Side chains at the interface of a minibinder and a Leviviricetes coat protein

An aspartate in a loop near the start of the Leviviricetes coat protein sets a negative charge beside strands bearing valine, leucine and asparagine. This surface is the target of an 84-residue minibinder, which meets it with two helices. All structures and outcomes here are computed predictions, plausible but never measured.

Target sequence: MAFADPAVVTIDSVANNLVRINQDNGGSNYRLLGSDNDLVMLVRNSSRLDKKTGQTIERHSVDLSKTIFATADEPAIRRHAYVVIENQLGDTPADVVKFATGLLAYLSASSGANITKMLNSES

Starting binder: SSEEEILRKNLKLALYILEMLKKLSPGEKKKRRYFARSAEAYIEYNEEKFENAEGRPRELIRKLREAGGDFEKQRRIVADFLSQ

The two are predicted to dock like this:
């Protein structure tokens, strides 16, 4: 089942309804074009052969980017955040979901406290 | 109310989209299709999200539903709401 169209991403309590503008075998592109910014979400799926193990590794990504347009006084500002999940072909999907969910919950907990640490170059 | 504040923020984006639909020339079919789909998404989202609202938001949703899919009516309704 594909991602929803529109894809709704809520940021700072504002719903951003990104409509699907392109879709192919490798994924989908979603976009919300506003007056002062362009918000794009890319969904991609691919696979590769891991030479060390002889196993096929699936790669799944969701990439959110925002470009705040330049003005006469300020250059453009870009924000980019993405998630990549890699799994061996044939792994148990529910276990991969629990694993990925654990990491995402850790990052988003406490109003994004760990994201704030990242932005302060803490580790 | 925080409900009306959220609705106003959503509708500012919706108004921009609806204004673009008004400005696009007939020859800009691809852009027009994109903004039409975006407008539909925003209007339908807010109609559903605020279907049980009261006060000014309730009247806005009622008017939007009466407009159906008419983008020009929707633009006028949204602009009027935001002007208050």

Each trial edits the incumbent, the best design so far, and is compared with it.

Q: Binder Y45, on helix 2, rests against target A15 and N17. Before Y45L goes on the order sheet, is it expected to hurt binding?

A: Yes, predicted binding suffers badly, and the edit is dropped. The variant has no reliable placement; leucine may be too short to cover what the ring covers.

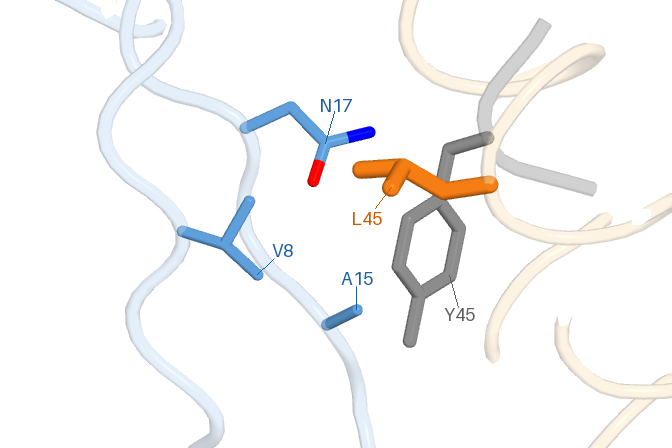
Y45L beside target V8, A15 and N17, with the old side chain gray, the new one orange and target residues blue. The close-ups each come from a single predicted structure, whose polar contacts are dashed; some don't hold up in repeat predictions, and the text doesn't count them.

Q: Binder R37, on helix 2, forms a salt bridge with target D5 and a hydrogen bond to the backbone of target R20. Is R37I predicted to improve on the incumbent?

A: No, it is a large step backward, and R37 stays. The modelled complex is uncertain, but isoleucine's hydrocarbon side chain can supply neither interaction, a likely cause.

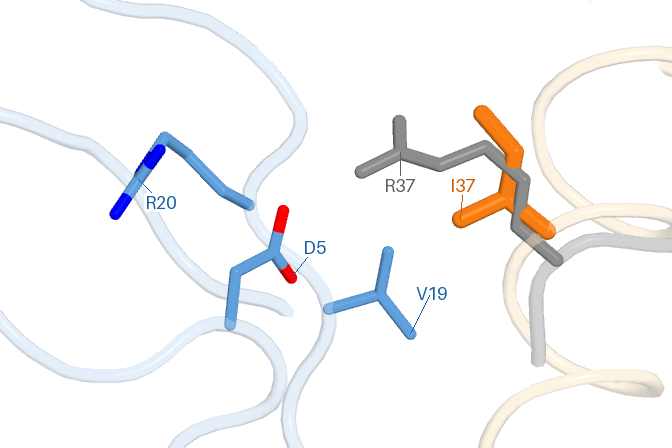
R37I near target D5, V19 and R20.

Q: Does Y45M, replacing the binder ring that lies on target A15 and N17, make the association less stable?

A: Yes, the modelled association is less stable, so Y45 remains. No dependable pose emerges. Methionine costs less than leucine, perhaps because it is longer and more flexible.

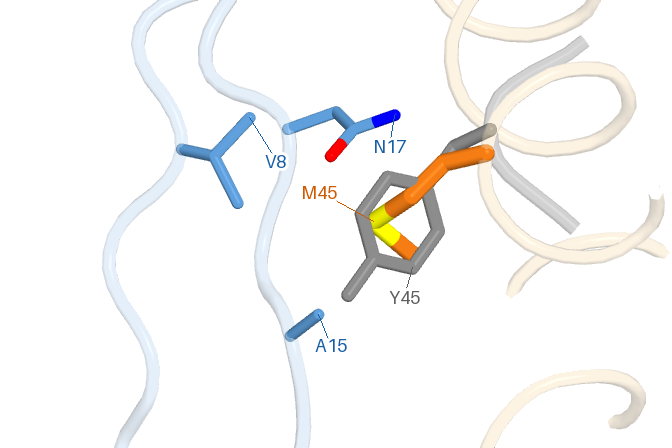
Y45M with target V8, A15 and N17.

Q: Binder Y16, on helix 1, leans on the target loop at G34 and S35. Which direction does binding move with Y16L?

A: Sharply downward in the prediction, and the edit is discarded. Its contacts cannot be trusted, though a purely nonpolar side chain may be a poor match for this polar loop.

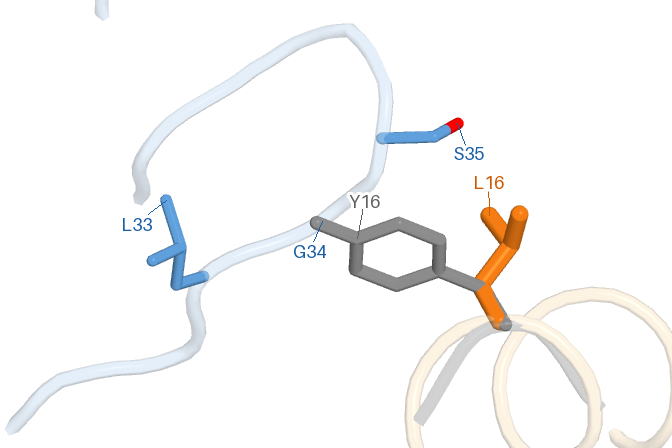
Y16L laid onto the earlier design's pose, by target L33, G34 and S35.

Q: Binder R37 holds target D5 and R20, while A41, a turn along helix 2, touches target P6. Would R37D+A41V be a step backward?

A: Yes, computed binding worsens greatly, and neither edit is kept. The binder's position is unresolved. Aspartate could repel D5 and valine could crowd P6, but their effects cannot be separated.

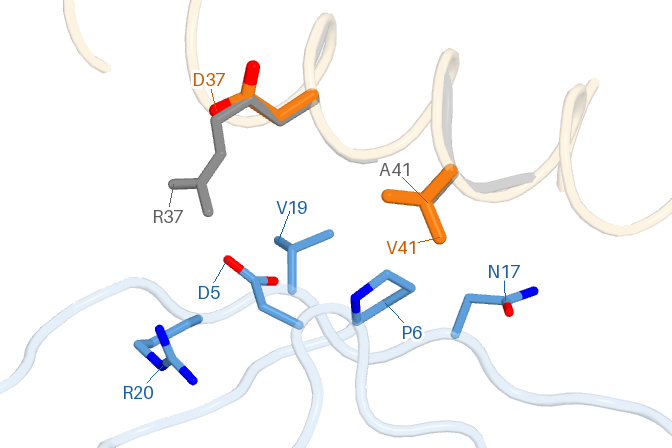
R37D+A41V overlaid on the earlier pose, with target D5, P6, N17, V19 and R20.

Q: R37Y puts a ring in place of the binder's link to target D5 and R20. Before I order it, does it hurt binding?

A: Yes, predicted binding suffers, and arginine stays. Losing the charge probably matters; without a trustworthy pose, it is unclear why tyrosine costs less than isoleucine.

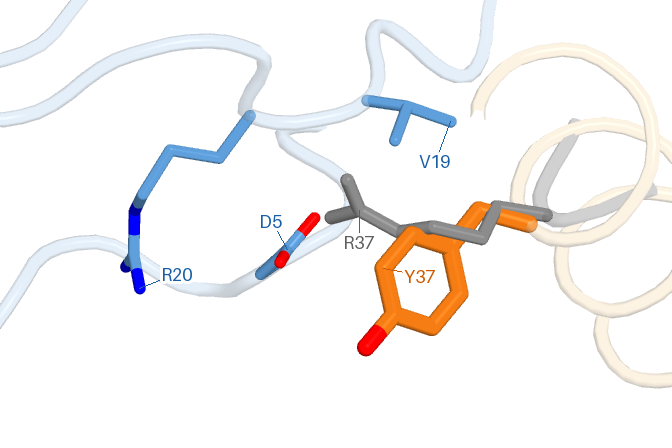
R37Y beside target D5, V19 and R20.

Q: Binder L13, on helix 1, has no steady target contact, whereas R37 bonds to target D5 and R20. Is L13F+R37W a predicted improvement?

A: No, it is a long step backward, and the incumbent stands. The variant docks without certainty. The loss of arginine is a plausible cause, though phenylalanine may contribute.

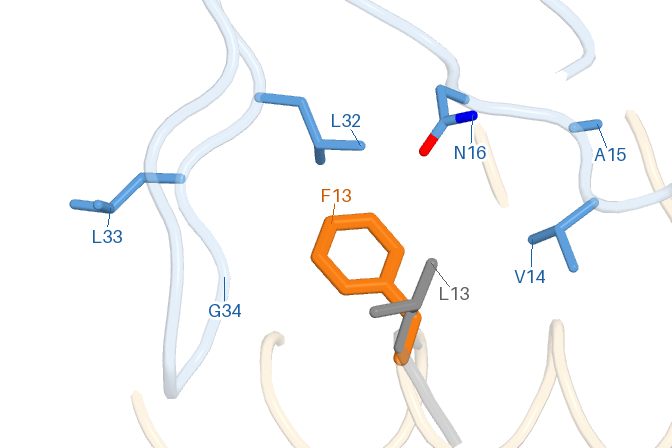
L13F laid onto the earlier pose, among target V14, A15, N16, L32, L33 and G34.

Q: Binder Y42, on helix 2, hydrogen-bonds to the backbone of target A15 and sits against target N17 and L32. Does Y42H destabilize the association?

A: No, the modelled association becomes far more stable, making this the incumbent. Histidine keeps both packing partners and bonds to the backbone of N17 instead. Its smaller ring probably lets the helix sit more comfortably against the strand.

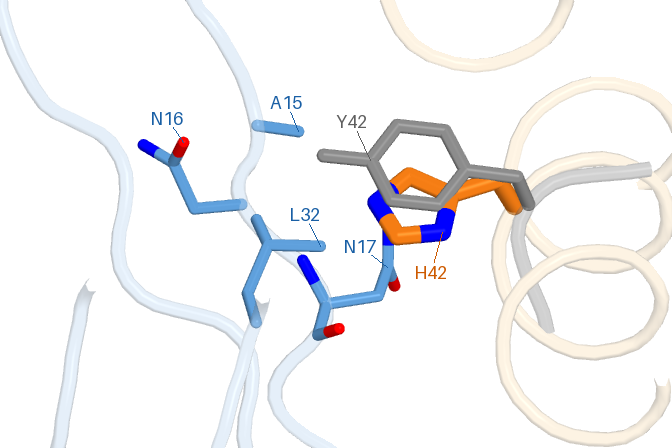
Y42H with target A15, N16, N17 and L32.

Q: Binder H42 now bonds to target N17 and touches target L32. Which way does binding move with H42R?

A: Steeply downward, as computed, so H42 is retained. No clear binding arrangement appears. Arginine can donate hydrogen bonds too, but is probably too long for this spot.

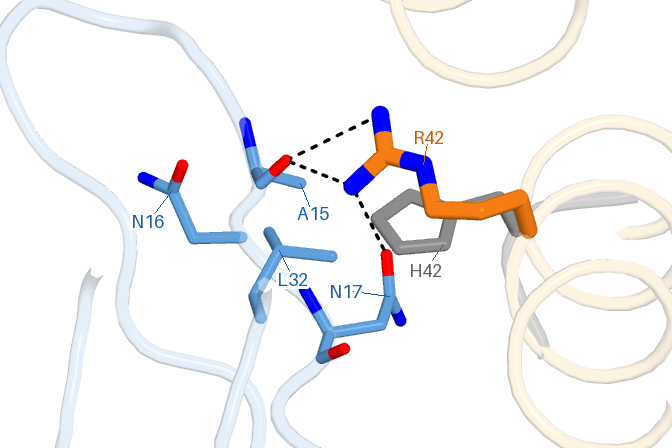
H42R near target A15, N16, N17 and L32.

Q: On helix 2, binder Y34 contacts target V19, I21 and L33 and hydrogen-bonds to the backbone of R31 and L33. Binder F35 also touches L33. Would Y34F+F35Y be a step backward?

A: No, it is a predicted step forward, and both edits join the incumbent. F34 gives up the hydrogen bonds, keeps the packing and adds packing against target R31, while Y35 only grazes L33. The nonpolar patch may prefer phenylalanine, but neither edit can be credited alone.

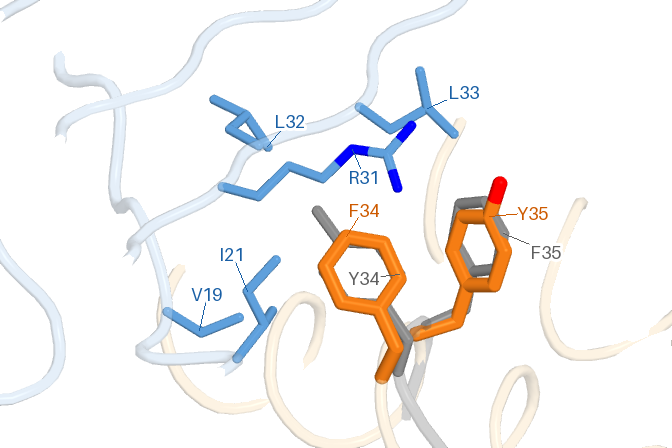
Y34F+F35Y against target V19, I21, R31, L32 and L33.

Q: H42Y restores the binder's starting residue where histidine meets target N17 and L32. Before it is ordered, should I expect it to hurt binding?

A: Yes, predicted binding suffers heavily, and histidine stays. The pose becomes unreliable, consistent with a position that favors the smaller ring.

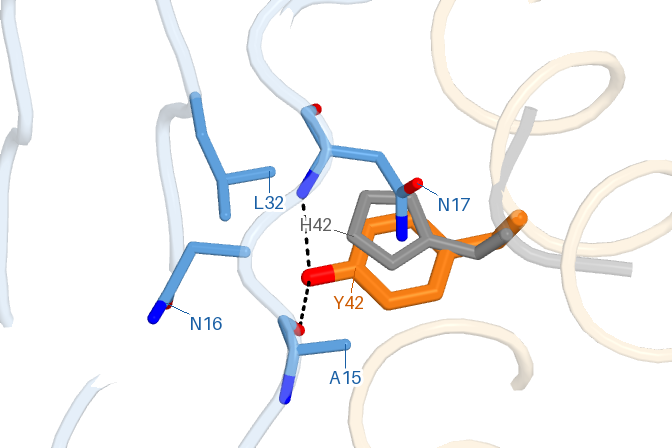
H42Y beside target A15, N16, N17 and L32.

Q: Binder Y35 brushes target L33, and R37 lies against target V19 while bonding to D5 and R20. Is Y35S+R37K predicted to beat the incumbent?

A: No, it falls far behind and is set aside. No firm pose results. Lysine keeps the charge but may not bridge two partners as arginine's forked tip does; losing the ring at 35 could also matter.

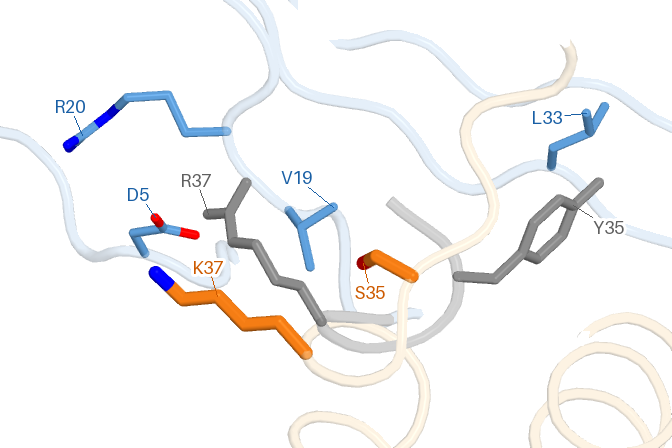
Y35S+R37K overlaid on the earlier pose, with target D5, V19, R20 and L33.

Q: Binder Y16 still rests on target G34 and S35. Does Y16E make the association less stable?

A: No, computed stability rises, and this becomes the incumbent. E16 nestles against target S35 and hydrogen-bonds to its backbone and side chain, which apparently outweighs the like charge of nearby target D36. Elsewhere, binder N10 gains a bond to the backbone of target S13, binder L13 meets target V14 and N16, and binder Y45 leaves target N17.

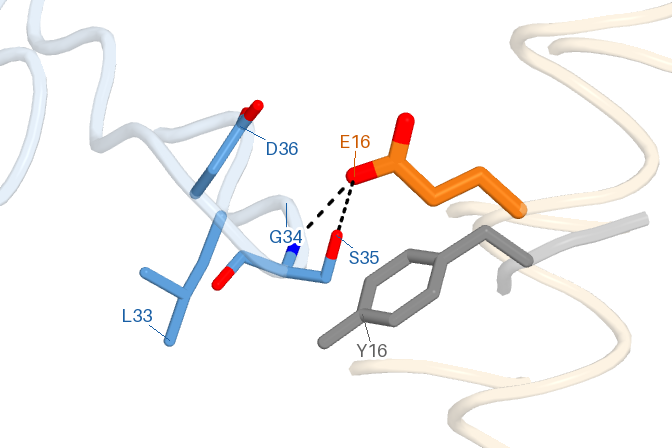
Y16E by target L33, G34, S35 and D36.

Q: Binder N10, on helix 1, bonds to the target backbone at S13 and A15, and binder Y45 covers target V8 and A15. Where does binding go with N10D+Y45R?

A: Far downward in the prediction, and both edits are dropped. The placement is doubtful. Aspartate lacks asparagine's hydrogen-bond donor, and arginine brings charge to a nonpolar patch; either could be responsible.

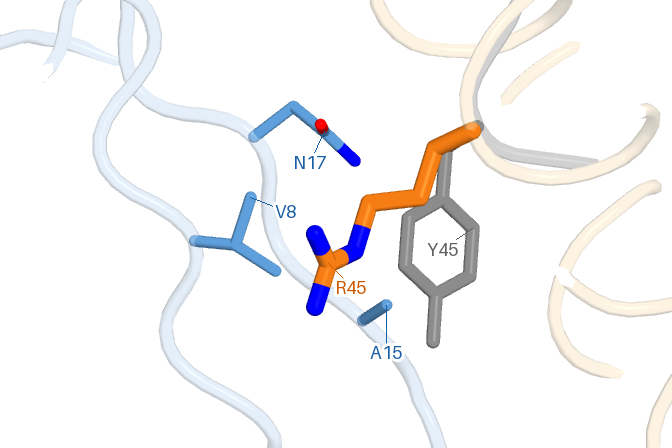
Y45R laid onto the earlier pose, near target V8, A15 and N17.

Q: Binder S38, on helix 2, only skims target N17, V19 and L32. Would S38Y be a step backward?

A: Yes, modelled binding worsens greatly, so serine stays. Tyrosine presses on target V19, R31, L32 and L33 and bonds to the L33 backbone. However, binder N10, L13 and F34 lose their contacts with target S13, L32 and V19, respectively. The bulky ring probably props the interface apart.

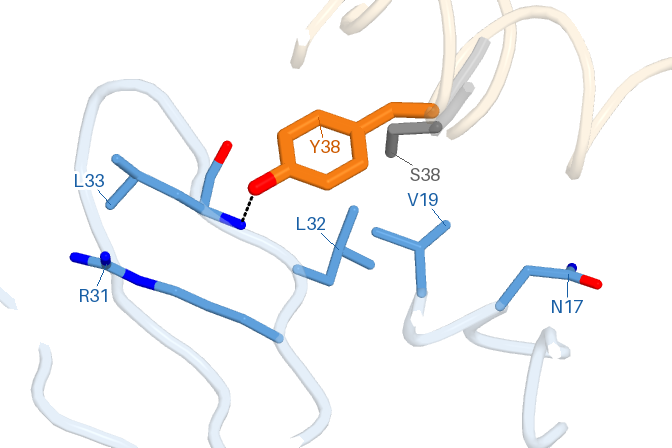
S38Y among target N17, V19, R31, L32 and L33.

Q: R37W alone replaces the binder arginine that engages target D5, V19 and R20. Before I list it for ordering, does it hurt binding?

A: Yes, predicted binding suffers severely, and R37 is kept. There is no convincing pose. Tryptophan offers bulk but no charge for D5, which probably explains the loss.

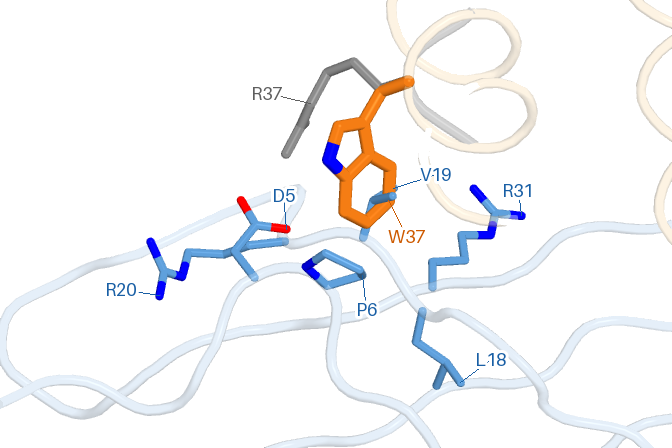
R37W overlaid on the earlier pose, with target D5, P6, L18, V19, R20 and R31.

Q: Binder E16 hydrogen-bonds to target S35, close to the acidic target D36. Is E16K predicted to be an improvement?

A: No, it is a large step backward, and E16 stays. Lysine finds no lasting contact, even with D36. Binder N10 and Y35 lose their bonds to the target backbone at S13 and L33, and binder L13 leaves target L32. Accepting hydrogen bonds from S35 seems to count for more than matching the neighboring charge.

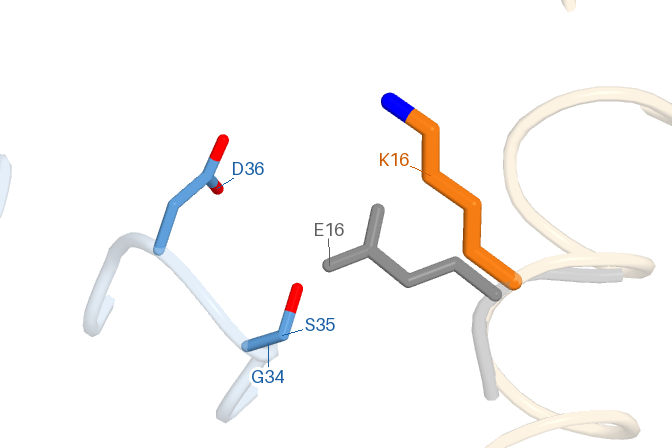
E16K beside target G34, S35 and D36.

The best design overall carries Y16E+Y34F+F35Y+Y42H. It is predicted to bind far better than the start, with a confidently modelled interface.

Final binder: SSEEEILRKNLKLALEILEMLKKLSPGEKKKRRFYARSAEAHIEYNEEKFENAEGRPRELIRKLREAGGDFEKQRRIVADFLSQ

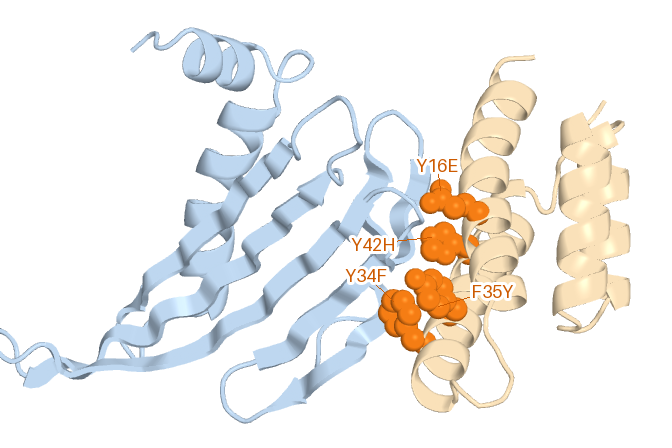
The final complex, with the target pale blue, the binder pale orange and side chains that differ from the start as orange spheres.

On binder helix 2, the predictions favor arginine at 37 to join target D5 and the R20 backbone, compact histidine at 42 for the N17 backbone, and tyrosine at 45 over target V8 and A15. Phenylalanine at 34 and tyrosine at 35, favored as a pair, cover the target patch of V19, I21 and L33. Small residues at 38 and 41 appear to let the helix lie close, though only 38 is tested alone.

On helix 1, they favor glutamate at 16 to accept hydrogen bonds from target S35. In support, binder N10 bonds to the target backbone, while K9, L13, I17 and M20 supply packing.

The predictions argue against replacing R37, and against leucine or lysine at 16, tyrosine at 38, tyrosine or arginine at 42, and leucine or methionine at 45. They favor side chains that fit the space and complement the target's exposed backbone over those that merely add bulk or an opposite charge.